Designing a minibinder against a DUF309 domain-containing protein

How can a small helical protein complement a surface that mixes positive charges, negative charges and aromatic rings? That is the problem posed by this site on a DUF309 domain-containing protein from Alphaproteobacteria, paired here with a 73-residue minibinder. All structures and binding outcomes below are computational estimates, and none has been measured.

Target sequence: MNVPSHASGPLPWPQWAHVPGEPGAVDADYETLGLAKAMVPSAFRGYVPARHPALRYGLALNDRGYFWEAQEVLEAVWAAAPQGGRERILLRACIQIANANLRLRMQRARSAARLFGDALGELRALNSRKAAAAGDGFVETFPVPALVALLQAKLGRPELSKADWIALGATART

Starting binder: SPLEALKREVRRSGATTPEELVEVARRFVAENLEGSEDEDARDLKDDLLAIVRNFSRYKLPNVIRQLAFILSQ

Predicted starting complex, target first:
């Protein structure tokens, strides 16, 4: 399918945040998301740059409450990331966290807790040994230990609420 | 779990094309997830219906990618 090309300006935000299952819910703003997805190459060479615009947009979507949309964009980045690579592991964890945030918004705390646990498991599998290709890489620059600590703290609570959503950007929310 | 049941059904069906996978997903929702109060089942239902709707309306080229991500969990 042909997606709009928007190579020269800032990416617009979706006009609404999609929450599946809500009465009267409309489809997500997929045309807007297509602008970001068009920036994703068929395959990243070697690693995913931390400042890649689609990656940054996907993380920012989550942090602005567009939890469904974050998954859509980050999945595109994930699919283009080196297979068997550490970027895919980190991206899967980020997608699972966005999904958990969505479930908290939907008042499905048990599902959210399970997804946070899945993300924690992915991050623990992430090898901290020297696999870095460049200092600007997503895996090299993302604060994985801080995210692990935050996930452990959330999973230690007896019951999660929608206030327990997790930001993925550089300035983690508390 | 509902997700493991979906994985088994996809394997049993032999579906490999986006059209076949969407049909398996549609049927799986109708036969196994409709009316369930289980949170995992409701989450999976919502995700599958969104994928089915996206395919039907947009013919999105990443339907296989979306399903593969779900099934890899």
């Amino acid at each position: 399918m042909n997606v709009p090309s928007h190579a020269s300006g800032p990416l617009p935000w979706p006009q609404w945040a999609h929450v599946p299952g809500e009465p009267g819910a409309v489809d997500a703003d997929y045309e807007t998301l297509g602008l970001a997805k068009a920036m994703v190459p068929s395959a990243f060479r070697g690693y995913v740059p931390a400042r890649h615009p689609a990656l940054r947009y996907g993380l920012a979507l989550n942090d602005r409450g567009y939890f469904w949309e974050a998954q859509e964009v980050l999945e595109a980045v994930w699919a283009a990331a080196p297979q068997g690579g550490r970027e895919r592991i980190l991206l899967r964890a980020c997608i699972q966290i966005a999904n958990a945030n969505l479930r908290l918004r939907m008042q499905r705390a048990r599902s959210a807790a399970r997804l946070f646990g899945d993300a924690l498991g992915e991050l623990r599998a992430l090898n901290s040994r020297k696999a870095a290709a460049a200092g600007d890489g997503f895996v090299e620059t993302f604060p994985v230990p801080a995210l692990v600590a935050l996930l452990q703290a959330k999973l230690g609570r007896p019951e999660l609420s929608k206030a327990d959503w997790i930001a993925l950007g550089a300035t983690a929310r508390t | 779990s509902p997700l493991e049941a979906l994985k088994r059904e996809v394997r049993r069906s032999g579906a490999t094309t986006p059209e076949e996978l969407v049909e398996v997903a549609r049927r799986f929702v109708a036969e196994n997830l409709e009316g369930s109060e289980d949170e995992d089942a409701r989450d999976l239902k919502d995700d599958l219906l969104a994928i089915v709707r996206n395919f039907s309306r947009y013919k999105l080229p990443n339907v296989i990618r979306q399903l593969a991500f779900i099934l890899s969990q």

In the starting model, the binder's third helix runs from target Arg103, Arg108, Arg110 and Arg114 toward target Asp27 and Tyr30. Its fourth helix lies near target Glu72, Glu75 and Trp78. Each step mutates the running best, initially the starting binder, and is compared with it.

Step 1. Problem: What does Q66R do in the binder's fourth helix? Solution: The modelled interface improves greatly, and this variant becomes the running best. Binder Gln66 offers a hydrogen bond to target Glu72. Arginine instead lies against target Trp68, Gln71 and Glu75, hydrogen bonding to Gln71 and forming a salt bridge with Glu75. Its reach and charge probably outweigh the cost of approaching the positive target Arg103.

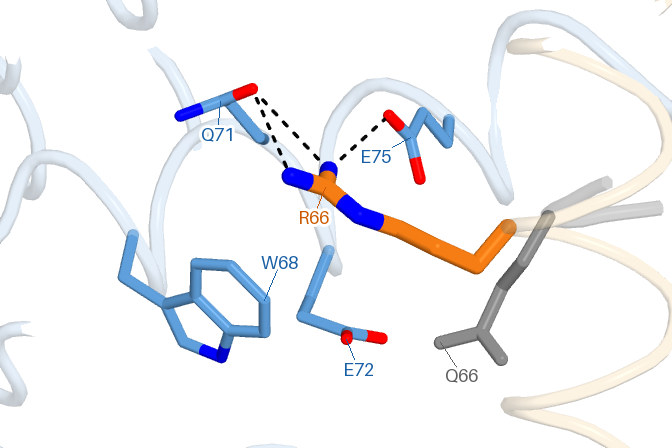
Q66R is shown with the old side chain in gray, the new one in orange, and target Trp68, Gln71, Glu72 and Glu75 in blue. In every panel, a dashed line is a polar contact in that particular model; the text goes by what most predictions agree on, which may be fewer bonds.

Step 2. Problem: One turn farther along, what follows from F69L? Solution: Predicted affinity is much lower, so the mutation is dropped. Binder Phe69 rests against target Glu75, Trp78, Arg92 and Ile95, whereas leucine no longer reaches Arg92. Both side chains are hydrophobic, but the broad, flat ring seems to cover this patch more fully.

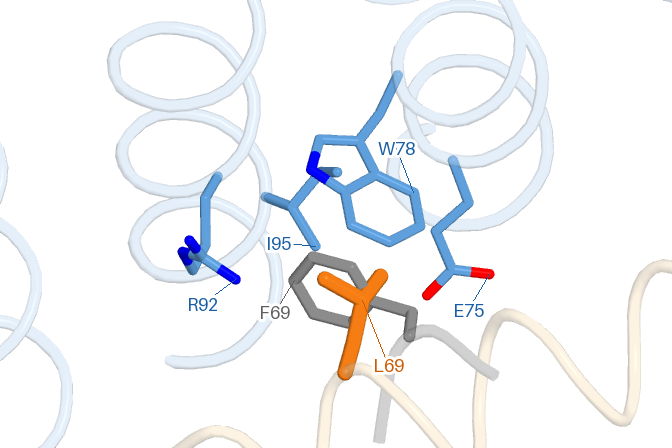
F69L is shown with target Glu75, Trp78, Arg92 and Ile95.

Step 3. Problem: How does N62D, which adds a negative charge to the fourth helix, fare? Solution: It is predicted to bind better and is carried forward. Binder Asn62 only grazes target Tyr30, Lys37 and Glu72, and aspartate only grazes the last two. Elsewhere, binder Arg66 gains a hydrogen bond to the backbone of target Trp68. Attraction to target Lys37 may help, but the faint contacts at the mutated position do not explain the result.

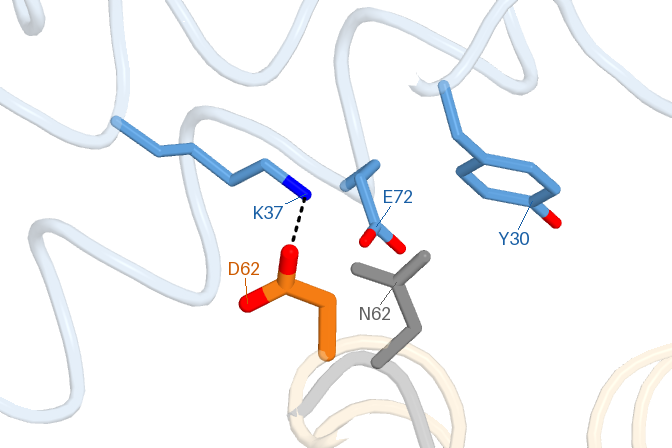
N62D appears beside target Tyr30, Lys37 and Glu72.

Step 4. Problem: What happens with N54I/S72T, one mutation in each contacting helix? Solution: The modelled interface deteriorates, and neither is kept. Binder Ile54 touches target Asp27 and Tyr30 but lacks asparagine's hydrogen bond to Tyr30. Binder Thr72 retains serine's hydrogen bond to target Arg92 while losing contact with target Trp78. Both new side chains branch close to the backbone, which helices tend to disfavor, though either mutation could be responsible.

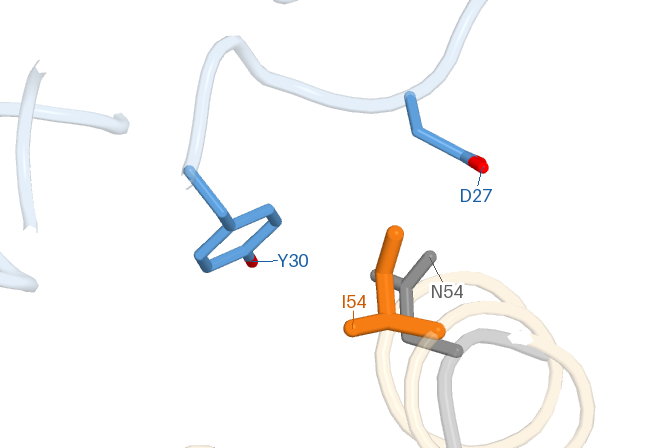
N54I is shown with target Asp27 and Tyr30.

Step 5. Problem: What is the effect of an aromatic ring at binder position 66, as in R66Y? Solution: The predicted loss is large, and arginine stays. In the running best, binder Arg66 forms salt bridges with target Glu72 and Glu75, which neutral tyrosine cannot supply. That is a plausible cause, but the variant cannot be placed reliably on the target, so its contacts are unknown.

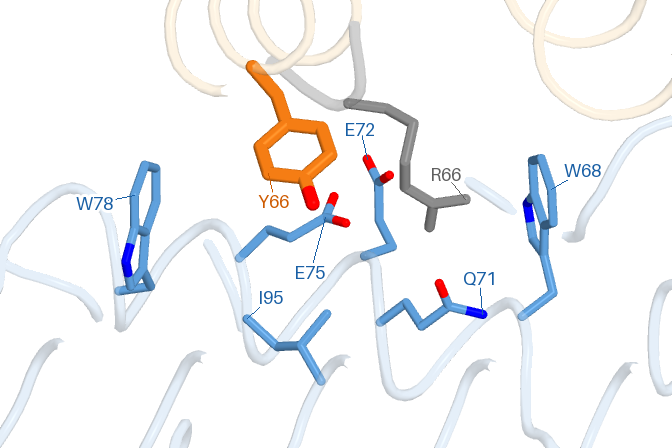
R66Y is overlaid on the earlier design's pose, with target Trp68, Gln71, Glu72, Glu75, Trp78 and Ile95.

Step 6. Problem: What if two binder aspartates become aromatic through D43W/D62Y? Solution: The pair is predicted to weaken binding sharply and is set aside. Binder Asp43, in the third helix, forms salt bridges with target Arg103 and Arg108 and a hydrogen bond with Ser111, while binder Asp62 makes little contact. Replacing that network with a bulky neutral ring is probably costly, but with two mutations and no dependable pose, the cause remains open.

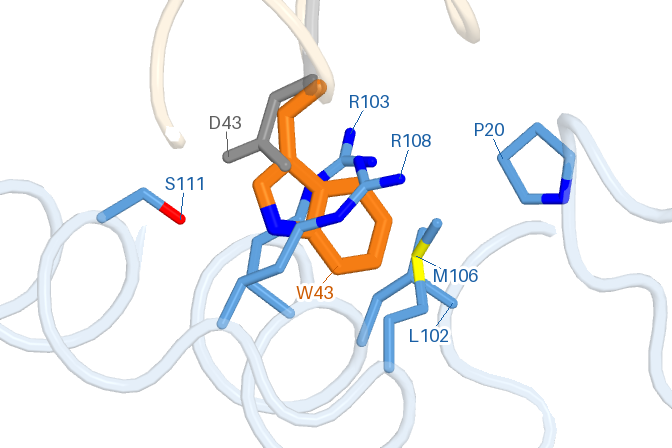
D43W is overlaid on the earlier design's pose, with target Pro20, Leu102, Arg103, Met106, Arg108 and Ser111.

Step 7. Problem: How does the third helix respond to R42Q/N54A? Solution: Predicted affinity is higher, and both mutations join the running best. Binder Arg42 holds a positive charge against target Arg108, whereas neutral Gln42 makes a backbone hydrogen bond with it. Binder Ala54 still touches target Tyr30, without asparagine's hydrogen bond. Relief of repulsion and alanine's preference for helices may both contribute, but their effects cannot be separated.

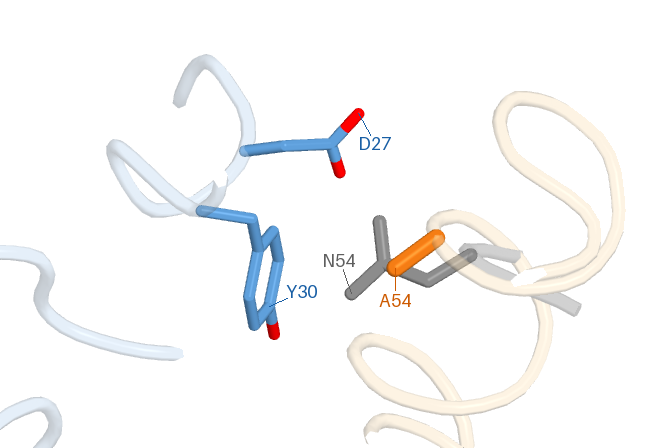
N54A appears beside target Asp27 and Tyr30.

Step 8. Problem: What does E39Q/A50I do in the same helix? Solution: This variant is predicted to bind worse and is not kept. Binder Gln39 preserves glutamate's hydrogen bonds to the backbone of target Arg110 and Ser111, but loses the salt bridge with Arg110. Binder Ile50 keeps alanine's contact with target Trp68 and adds Pro20. The missing charge, the added bulk or both could account for the result.

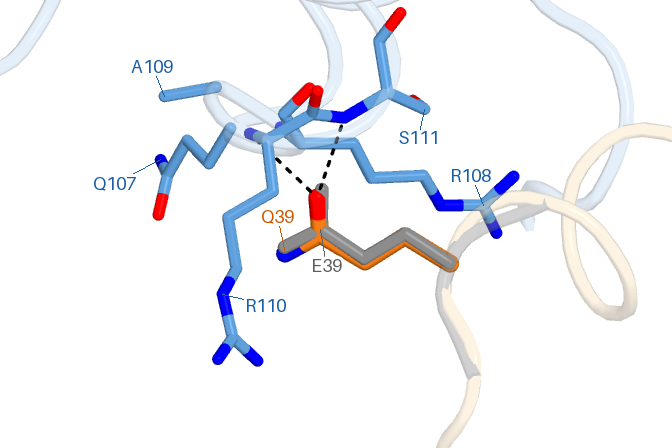
E39Q is shown with target Gln107, Arg108, Ala109, Arg110 and Ser111.

Step 9. Problem: What happens when E39D keeps the charge and shortens the side chain? Solution: The result is a predicted loss, so glutamate remains. Binder Glu39 lies along target Arg108 and Arg110, making its backbone hydrogen bonds and salt bridge. Aspartate, one carbon shorter, merely brushes target Arg110 and Ser111. A negative charge here apparently needs enough reach to meet its partners.

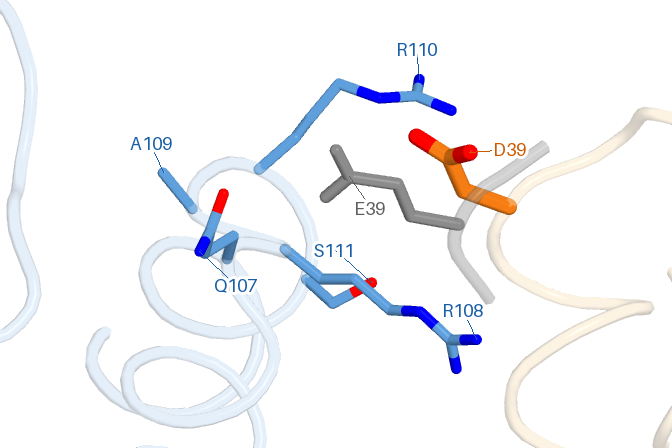
E39D is shown with target Gln107, Arg108, Ala109, Arg110 and Ser111.

Step 10. Problem: Back in the fourth helix, how does F69I fare? Solution: Predicted affinity is lower, and the running best stands. Binder Ile69 touches target Glu75 and Trp78 but misses Arg92 and Ile95, again suggesting that the ring's coverage matters. The contacts do not explain why this penalty is milder than that of leucine, which is tested in an earlier design.

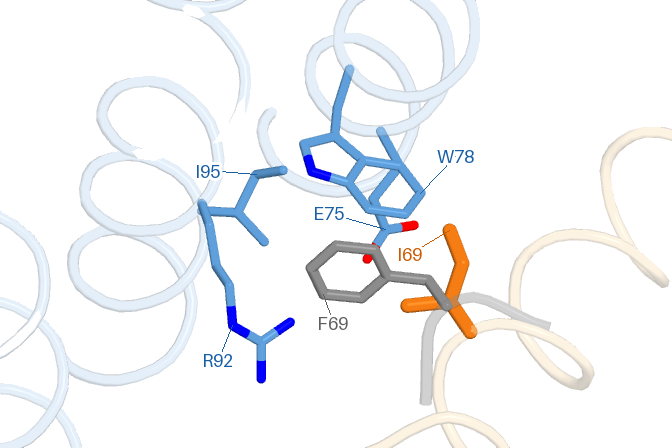
F69I appears among target Glu75, Trp78, Arg92 and Ile95.

Step 11. Problem: What follows when R66N introduces a short, polar side chain? Solution: The modelled interface deteriorates greatly, and the mutation is dropped. The binder shifts on the target, with its Asn66 only skimming target Arg92. Arginine's contacts with target Trp68, Gln71 and Glu75 are gone. Together with glutamine and tyrosine, this suggests that the position favors length combined with positive charge.

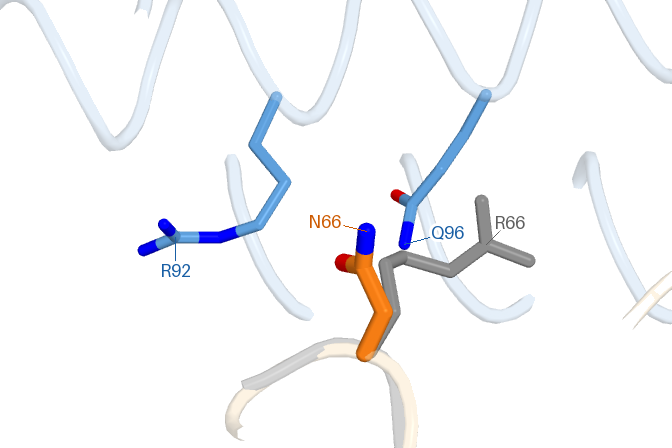
R66N is shown with target Arg92 and Gln96, with the old binder overlaid on the new pose.

Step 12. Problem: What does a larger ring, Y58W, do at the end of the third helix? Solution: Predicted affinity is about the same, and tyrosine stays. Binder Tyr58 rests against target Asp27 and Tyr30, while tryptophan instead hydrogen bonds to Asp27. Neighboring binder Arg57 loses its salt bridge with that aspartate, so the changes may roughly cancel.

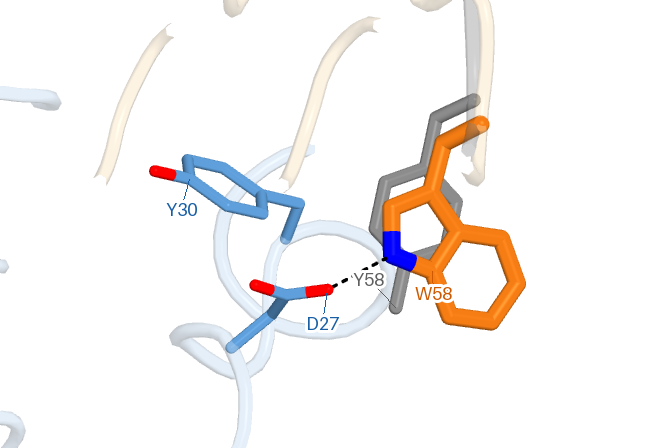
Y58W is shown with target Asp27 and Tyr30.

Step 13. Problem: How does R53K, an exchange of positive side chains in the third helix, fare? Solution: Predicted binding is essentially unchanged, and the running best stands. Binder Lys53 keeps arginine's hydrogen bond to the backbone of target Ala25 and touches target Asp27, though without the salt bridge. Retaining the charge and the hydrogen bond may be enough.

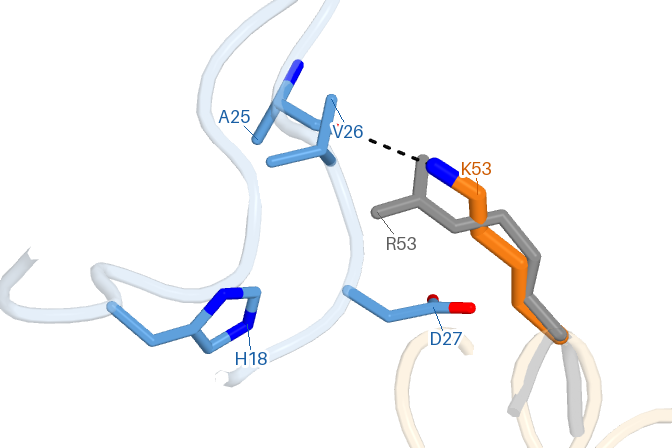
R53K appears beside target His18, Ala25, Val26 and Asp27.

Step 14. Problem: What if E39Y places a ring near the target's arginines? Solution: It is predicted to weaken binding and is set aside. Binder Tyr39 still lies against target Arg108 and Arg110, but makes neither glutamate's salt bridge nor its backbone hydrogen bonds. Surface contact alone seems a poor substitute for those polar interactions.

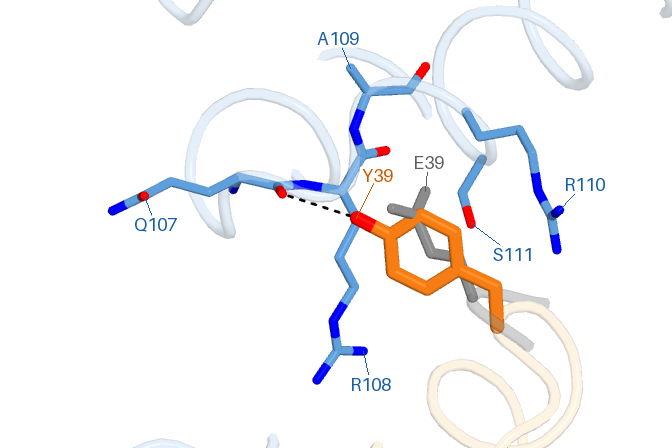
E39Y is shown with target Gln107, Arg108, Ala109, Arg110 and Ser111.

Step 15. Problem: What does D46T/D62Y do across the two helices? Solution: The predicted loss is large, and neither mutation is kept. Binder Thr46 replaces a salt bridge to target Arg108 with a hydrogen bond, and trades contact with target Gly21 for Met106. Binder Asp62 forms a salt bridge with target Lys37 in the running best, whereas tyrosine simply leans on that lysine. Binder Glu39 and Asp40 also lose some contacts. Removing both charge pairs probably matters, but neither mutation is tested alone.

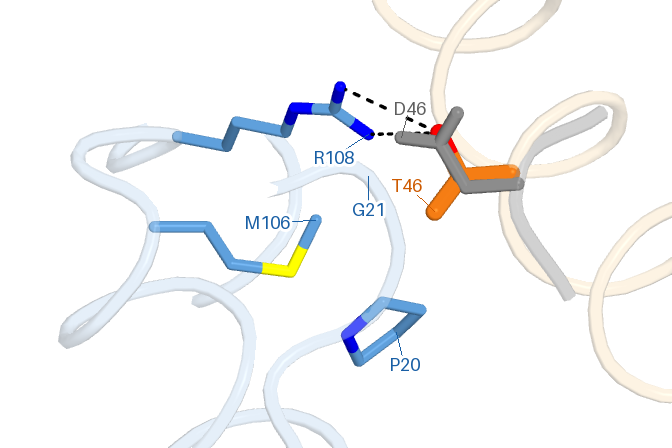
D46T is shown with target Pro20, Gly21, Met106 and Arg108.

The overall best design, from step 7, carries R42Q/N54A/N62D/Q66R. Its interface is modelled with confidence, and it is predicted to bind far better than the start.

Final binder: SPLEALKREVRRSGATTPEELVEVARRFVAENLEGSEDEDAQDLKDDLLAIVRAFSRYKLPDVIRRLAFILSQ

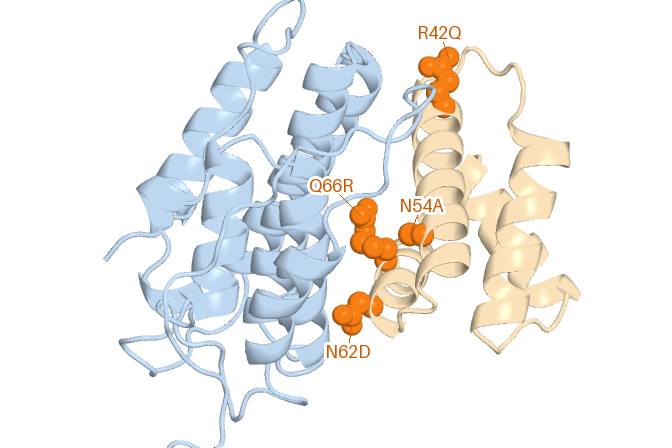
The whole final complex shows the target in pale blue and the binder in pale orange, with side chains that differ from the start as orange spheres.

What, then, does this target want from a binder? The predictions most clearly favor arginine at binder position 66, reaching past target Trp68 to Gln71 and Glu75, and phenylalanine at 69, covering the patch around target Trp78, Arg92 and Ile95. They also favor acids opposite the target's positive charges: glutamate at 39, long enough to meet target Arg110 and the adjacent backbone, and aspartate at 62, near target Lys37. Binder Asp40, Asp43, Asp46 and Asp47 pair with target arginines, although their individual contributions are not isolated. Neutral Gln42 and small Ala54 are favored as a pair, while binder positions 53 and 58 tolerate the similar side chains tried.

The predictions argue against neutral replacements for binder Arg66, branched aliphatic side chains in place of Phe69, shortening Glu39, and stripping negative charge from the face that meets the target's arginines.